Side-chain replacements in a nanobody designed against a fungal Arf-GAP domain-containing protein

The target was an Arf-GAP domain-containing protein from Fungi incertae sedis.

Target sequence: MSERQSKSVQDRHERMLNEIVKQPGNEHCADCGSKNPRWASYSLGVFLCIRCAGIHRKMGTHISKVKSITMDQWTSEQIEVSSAK

Starting nanobody, numbered sequentially along the chain: QVQLVESGGGLVQPRGSLRLSCAASGFTSSILAMSWYRQAPGKEREMVSTIFLRTRYTNYSDSVKGRFTISRDNAKNTVYLHMNSLKPEDTAVYYCNAHSESENPWGQGTQVTVSS

A model of the two together, with the target as the first chain:
Amino acid sequence: MSERQSKSVQDRHERMLNEIVKQPGNEHCADCGSKNPRWASYSLGVFLCIRCAGIHRKMGTHISKVKSITMDQWTSEQIEVSSAK
Amino acid sequence: QVQLVESGGGLVQPRGSLRLSCAASGFTSSILAMSWYRQAPGKEREMVSTIFLRTRYTNYSDSVKGRFTISRDNAKNTVYLHMNSLKPEDTAVYYCNAHSESENPWGQGTQVTVSS
């Protein structure tokens, strides 16, 4: 995992995730259907609203690994998992 | 009243098969996922498999991949664990666990014993 992404890399990754989430099939939470999800499971490759992401977090990382699109740092590999859908 | 009821456990020979069932009732919010866990004597409870009910995405522990399949009944909040190629190390009490917004209950468990 990268501890030291440059600011420009972080900004680029956030823009990529924002474009991915706008694609058909990603604009609604995979679990509940809420519009404009701002979280994702980077292990499952799905986008989630904050409420459902919280439930995933309680399940444990052995089931689902979640990050915020805007508040967490993403690796290129994690972005690829989320874009492969 | 929120309930999970496991069934289908029993004694089986190595390389045999069993199907476990978990029926959920009494939930006040939608169940997002259901999991099977197991616990052998003297060991910690471990996740076996999870199914996400809307997406049908499934997850398995490495120790059961290729041998166990989790599935759901389309009309009910019931999930199944199809266990094939059973080994003595699969002997455990199997527990069902459900994940909803407001409830995260466990069943009482069903014993699976694979004779050596």
């Amino acid at each position: 995992m990268s501890e030291r992404q440059s600011k420009s890399v972080q900004d680029r990754h956030e823009r990529m995730l924002n474009e991915i989430v706008k694609q058909p099939g990603n604009e609604h939470c995979a679990d509940c259907g809420s519009k404009n999800p701002r979280w994702a499971s980077y292990s499952l490759g799905v986008f989630l609203c904050i409420r459902c992401a919280g439930i995933h977090r309680k399940m444990g990382t052995h089931i689902s690994k979640v990050k915020s699109i805007t508040m967490d740092q993403w690796t290129s590999e994690q972005i690829e998992v989320s874009s492969a859908k | 009243q929120v309930q999970l009821v496991e069934s289908g456990g029993g004694l089986v020979q190595p390389r045999g098969s069993l199907r476990l069932s978990c029926a959920a009732s009494g939930f006040t919010s939608s169940i997002l996922a259901m999991s099977w866990y197991r616990q052998a004597p003297g060991k910690e409870r471990e996740m076996v498999s999870t199914i996400f009910l809307r997406t049908r995405y499934t997850n398995y522990s490495d120790s059961v991949k290729g041998r166990f399949t989790i599935s759901r009944d389309n009309a009910k909040n019931t999930v199944y664990l199809h266990m094939n190629s059973l080994k003595p190390e699969d002997t455990a009490v199997y527990y069902c666990n459900a994940h909803s917004e407001s409830e995260n209950p466990w069943g009482q468990g069903t014993q699976v014993t694979v004779s050596s």

All structures and effects on binding described here were computed rather than measured.

On a first assessment, replacing binder Arg54 with Phe appeared to hurt predicted binding. In the starting design this CDR2 arginine lay against target Asp31, whereas the variant could not be placed reliably on the target. Removing a positive charge beside an acidic residue was a plausible cause. The starting design remained the current lead.

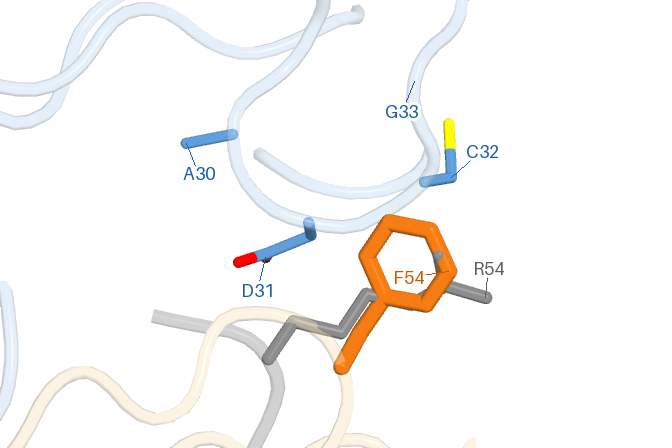
Binder Arg54 to Phe near target Ala30, Asp31 and Cys32, with the old side chain in gray, the new one in orange and target residues in blue. Here and below, any dashes link polar atoms that lie close in one sampled model; the text goes by what most predictions agree on, which may be fewer bonds.

Under the replacement of binder Phe52 with His, the modelled interface became far weaker. This CDR2 phenylalanine had contacted target Leu44, His56, Met59 and Ile63, a largely hydrophobic patch. No dependable structure emerged for the variant, but the smaller, more polar imidazole probably suited that patch poorly.

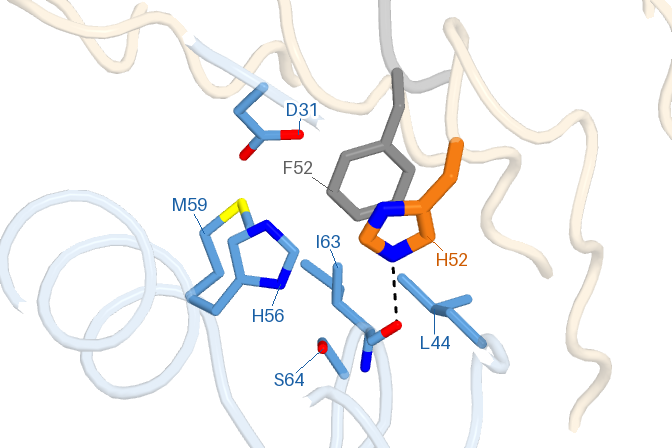
Binder Phe52 to His, with target Leu44, His56, Met59 and Ile63.

For binder Leu32 to Tyr, in CDR1, the prediction was that binding went sharply down. The leucine had rested against target Asp31 and the helical residues Cys52 and Ile55. A longer, rigid phenol may not have fitted there, although the variant's position was too uncertain to confirm a clash.

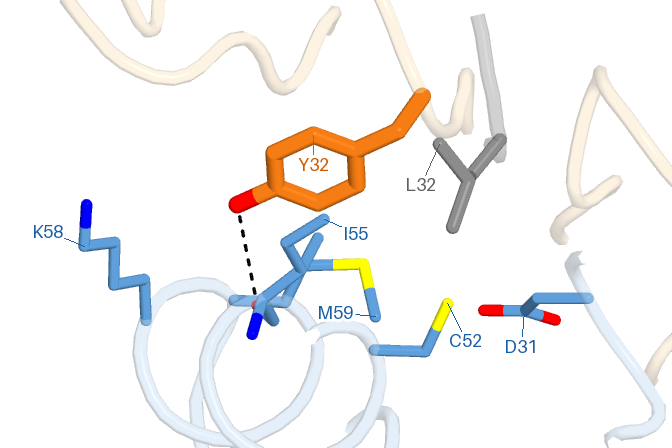
Binder Leu32 to Tyr, with target Asp31, Cys52 and Ile55.

With Arg54 to Tyr introduced, the predicted affinity of the binder for the target fell. The tyrosine's contacts could not be established. Its hydroxyl evidently did not make an aromatic ring an adequate substitute for the flexible, cationic arginine beside target Asp31.

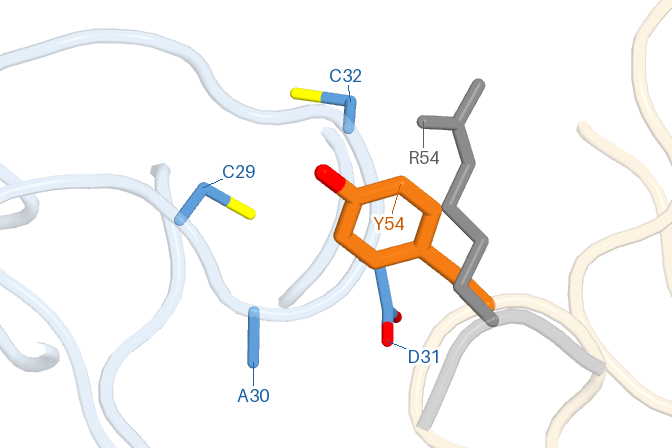
Binder Arg54 to Tyr, with target Cys29, Ala30, Asp31 and Cys32.

Once binder Thr50 was changed to Trp, the computed interaction was severely undermined. This small CDR2 residue had touched target Ile63. The variant yielded no trustworthy arrangement of the two chains, and the indole may simply have been too large for the space.

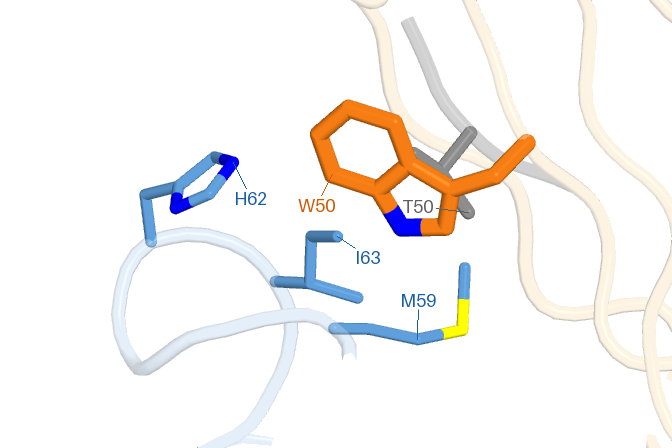
Binder Thr50 to Trp, with target Met59, His62 and Ile63.

Binder Thr50 to Met seemed to hurt predicted binding greatly. The new contacts were again unresolved. Methionine is flexible and chemically compatible with target Ile63, so the result suggested, together with that for tryptophan, that the position needed a compact side chain more than added hydrophobicity.

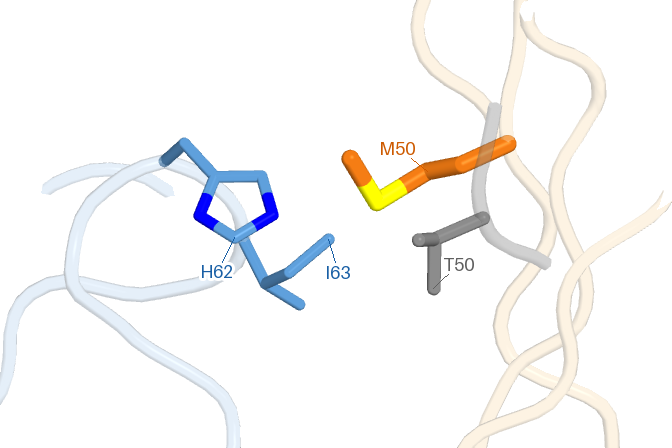
Binder Thr50 to Met, with target His62 and Ile63.

Under binder Phe52 to Met, the predicted interface became weaker. The complex was not modelled with confidence, but the penalty was smaller than with histidine. Methionine presumably preserved some nonpolar character near target Leu44, Met59 and Ile63 while lacking the broad face of the phenyl ring.

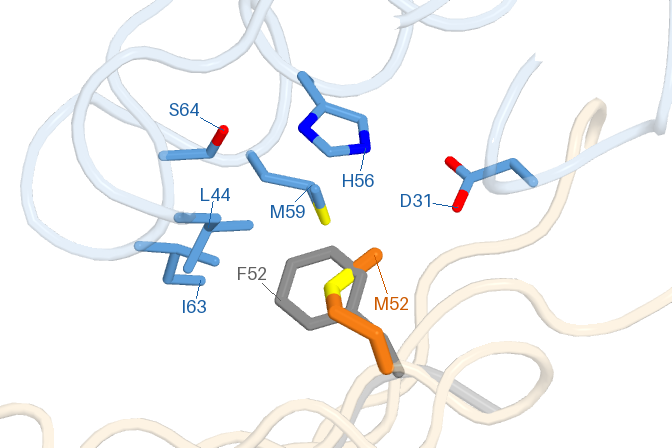
Binder Phe52 to Met, with target Leu44, His56, Met59 and Ile63.

The call for binder Phe52 to Leu was that computed binding was down. Leucine's placement was uncertain, but like methionine it offered a nonpolar side chain without a ring. Both results implied that the patch around target His56 and Met59 favored phenylalanine's size and shape as well as its hydrophobicity.

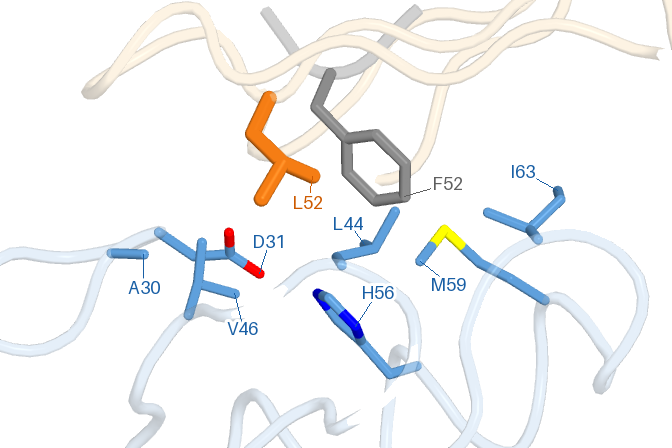
Binder Phe52 to Leu, with target Leu44, Val46, His56, Met59 and Ile63.

With Thr55 to Ile introduced in CDR2, the binder's predicted affinity rose. Threonine had contacted only target Ala30, whereas isoleucine also reached Asp31 and the strand residue Val46. It kept threonine's branched shape and added nonpolar surface, which probably explained the gain. Elsewhere, binder Met47 lost contact with target Ile63, binder Asn59 lost its hydrogen bond to that residue's backbone, and binder Glu101 drew away from target Arg51 while keeping their salt bridge. This variant became the current lead.

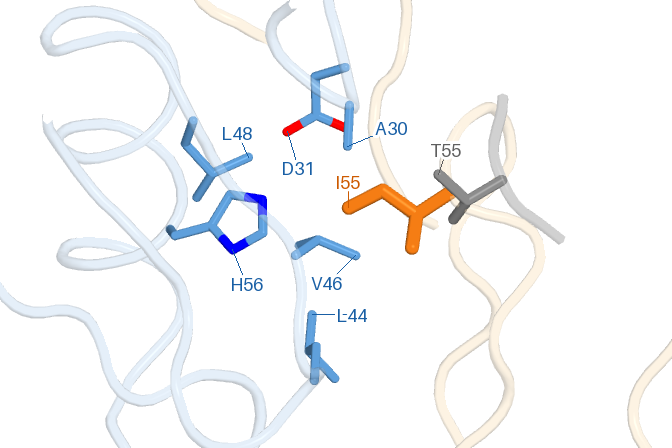
Binder Thr55 to Ile, with target Ala30, Asp31, Leu44 and Val46.

Once binder His99 was changed to Ile, the modelled interaction was badly undermined relative to the new lead. This CDR3 histidine had lain against target Met59. No reliable geometry was obtained for the variant, but a flat ring may have accommodated the methionine better than a branched aliphatic group.

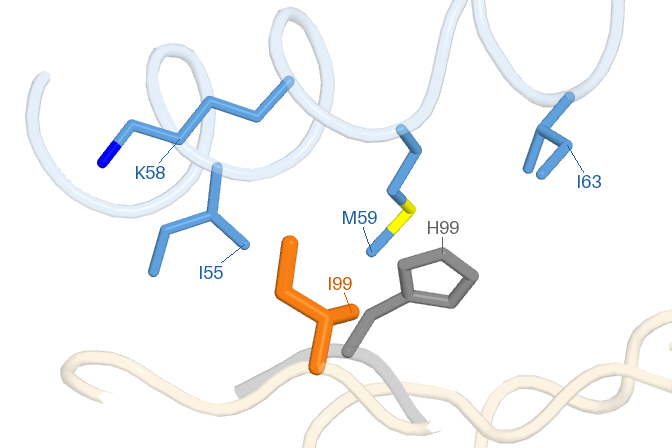
Binder His99 to Ile, with target Ile55, Lys58, Met59 and Ile63.

Binder Phe52 to Tyr appeared to do substantial harm to predicted binding. The replacement added only a hydroxyl, yet left the complex poorly defined. That group may have been crowded or stripped of water among target Leu44, His56, Met59 and Ile63. Consistent with a cost for polarity, histidine and tyrosine both fared worse here than methionine and leucine.

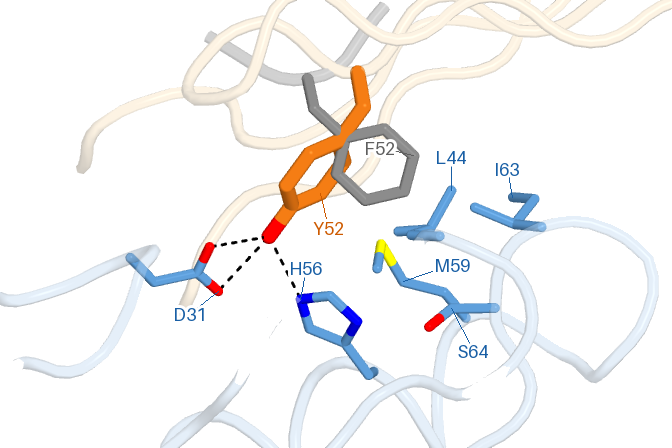
Binder Phe52 to Tyr, with target Leu44, His56, Met59 and Ile63.

Under binder Arg54 to Leu, the computed interface became weaker. In the current lead, arginine both touched target Asp31 and hydrogen-bonded to its backbone. Leucine kept the contact but lost the bond, and the neighboring binder Ile55 no longer reached Asp31. Taken with the phenylalanine and tyrosine variants, this suggested a preference for a long, positively charged hydrogen-bond donor.

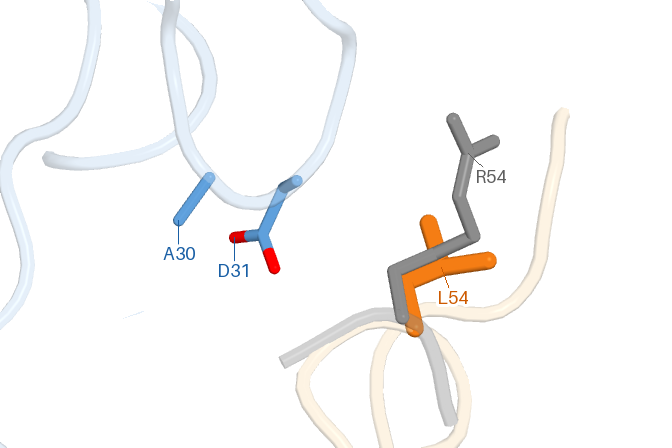
Binder Arg54 to Leu, with target Ala30 and Asp31.

For binder Ser35 to Tyr, predicted binding was markedly down. This CDR1 serine had only grazed target Ile63, and the variant could not be positioned with any certainty. So slight a contact did not explain the loss, although a bulky ring might have crowded nearby interface residues.

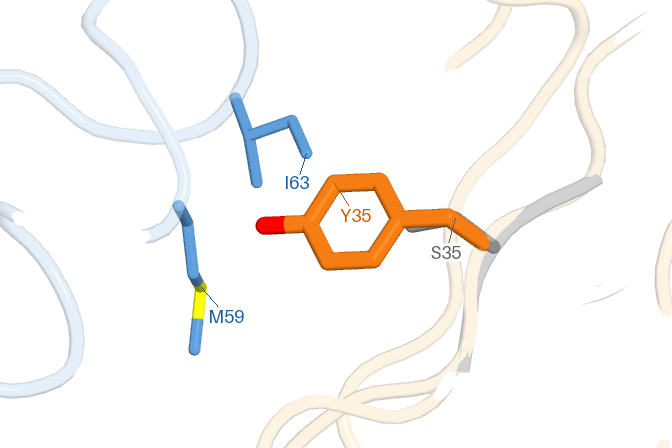
Binder Ser35 to Tyr, superimposed on the earlier design's pose, with target Met59 and Ile63.

With Glu101 to Asp introduced in CDR3, the binder's predicted affinity held about steady. Glutamate had formed a salt bridge with target Arg51 and touched target Ile55. Aspartate retained both interactions, lay closely against Arg51 and added a backbone hydrogen bond with target Lys58. These additions brought no clear benefit, and the current lead kept glutamate.

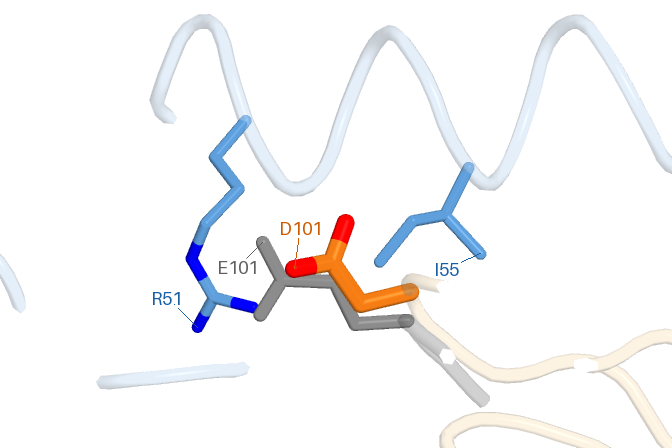
Binder Glu101 to Asp, with target Arg51 and Ile55.

Once binder Asn59 was changed to Trp, the modelled interaction was strengthened. In the current lead, this CDR2 asparagine had made only marginal contact with target His62 and Ile63. Tryptophan lay against both loop residues and hydrogen-bonded to the His62 backbone, and binder Met47 regained its contact with target Ile63. Fuller coverage of the loop apparently outweighed two losses: the hydrogen bond from binder Tyr37 to target His62, and the contact between binder Glu101 and target Ile55. The variant, carrying Ile55 and Trp59, became the current lead.

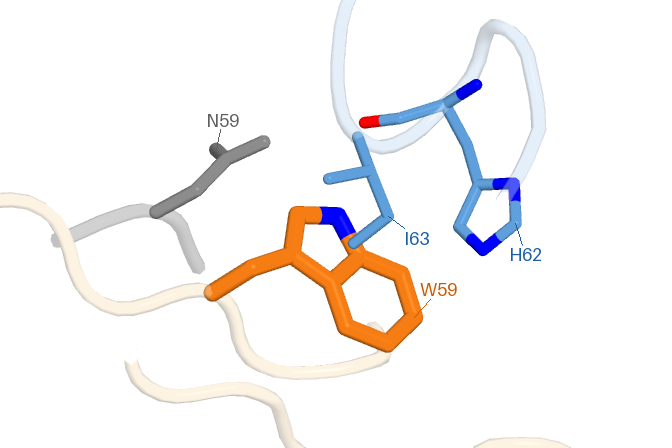
Binder Asn59 to Trp, with target His62 and Ile63.

Binder Glu101 to Leu seemed to help predicted binding. Glutamate had touched target Arg51 and formed a salt bridge with it. Leucine gave up the charge pairing but stayed against Arg51 and restored contact with target Ile55. Nonpolar packing on this helix may have been worth more than a salt bridge, whose benefit is often offset by the cost of desolvating its charges. The replacement was retained.

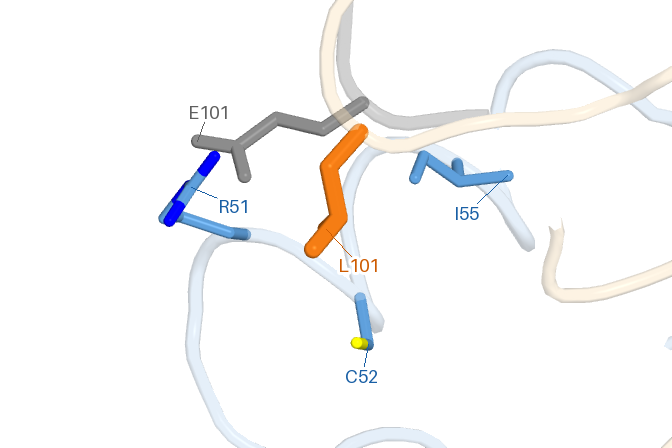
Binder Glu101 to Leu, with target Arg51, Cys52 and Ile55.

The best design overall combined Thr55 to Ile, Asn59 to Trp and Glu101 to Leu. It was predicted to bind far better than the starting nanobody, and its interface was modelled with moderate confidence.

Final sequence: QVQLVESGGGLVQPRGSLRLSCAASGFTSSILAMSWYRQAPGKEREMVSTIFLRIRYTWYSDSVKGRFTISRDNAKNTVYLHMNSLKPEDTAVYYCNAHSLSENPWGQGTQVTVSS

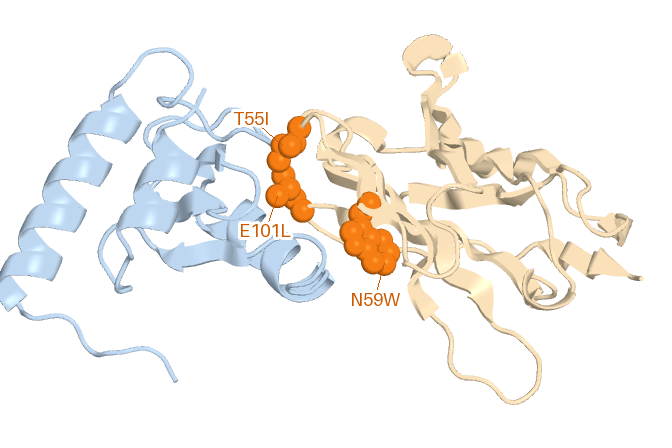
The whole final complex, with the target in pale blue, the binder in pale orange and the changed binder side chains Ile55, Trp59 and Leu101 as orange spheres.

Overall, the predictions favored a binder that kept Phe52 against target Leu44, His56, Met59 and Ile63, and added hydrophobic contact at selected sites around it. These were a branched aliphatic residue at binder position 55 against target Ala30 and Asp31, a large aromatic at position 59 against target His62 and Ile63, and leucine at position 101 against target Arg51 and Ile55. This packing was present in the final model, whereas the contact with target Val46 and the hydrogen bond from binder Trp59 were no longer evident. Binder Ala33, Met47 and Tyr57 also touched the target but were never varied.

The predictions further favored keeping the binder's aliphatic Leu32, its small Ser35 and Thr50, the His99 ring beside target Met59, and the cationic Arg54 near target Asp31, although that last contact was not evident in the final model either. Among the replacements tried, they disfavored bulk at binder positions 32, 35 and 50, aromatic or aliphatic residues at 54, isoleucine at 99, and every alternative to phenylalanine at 52, especially the polar rings.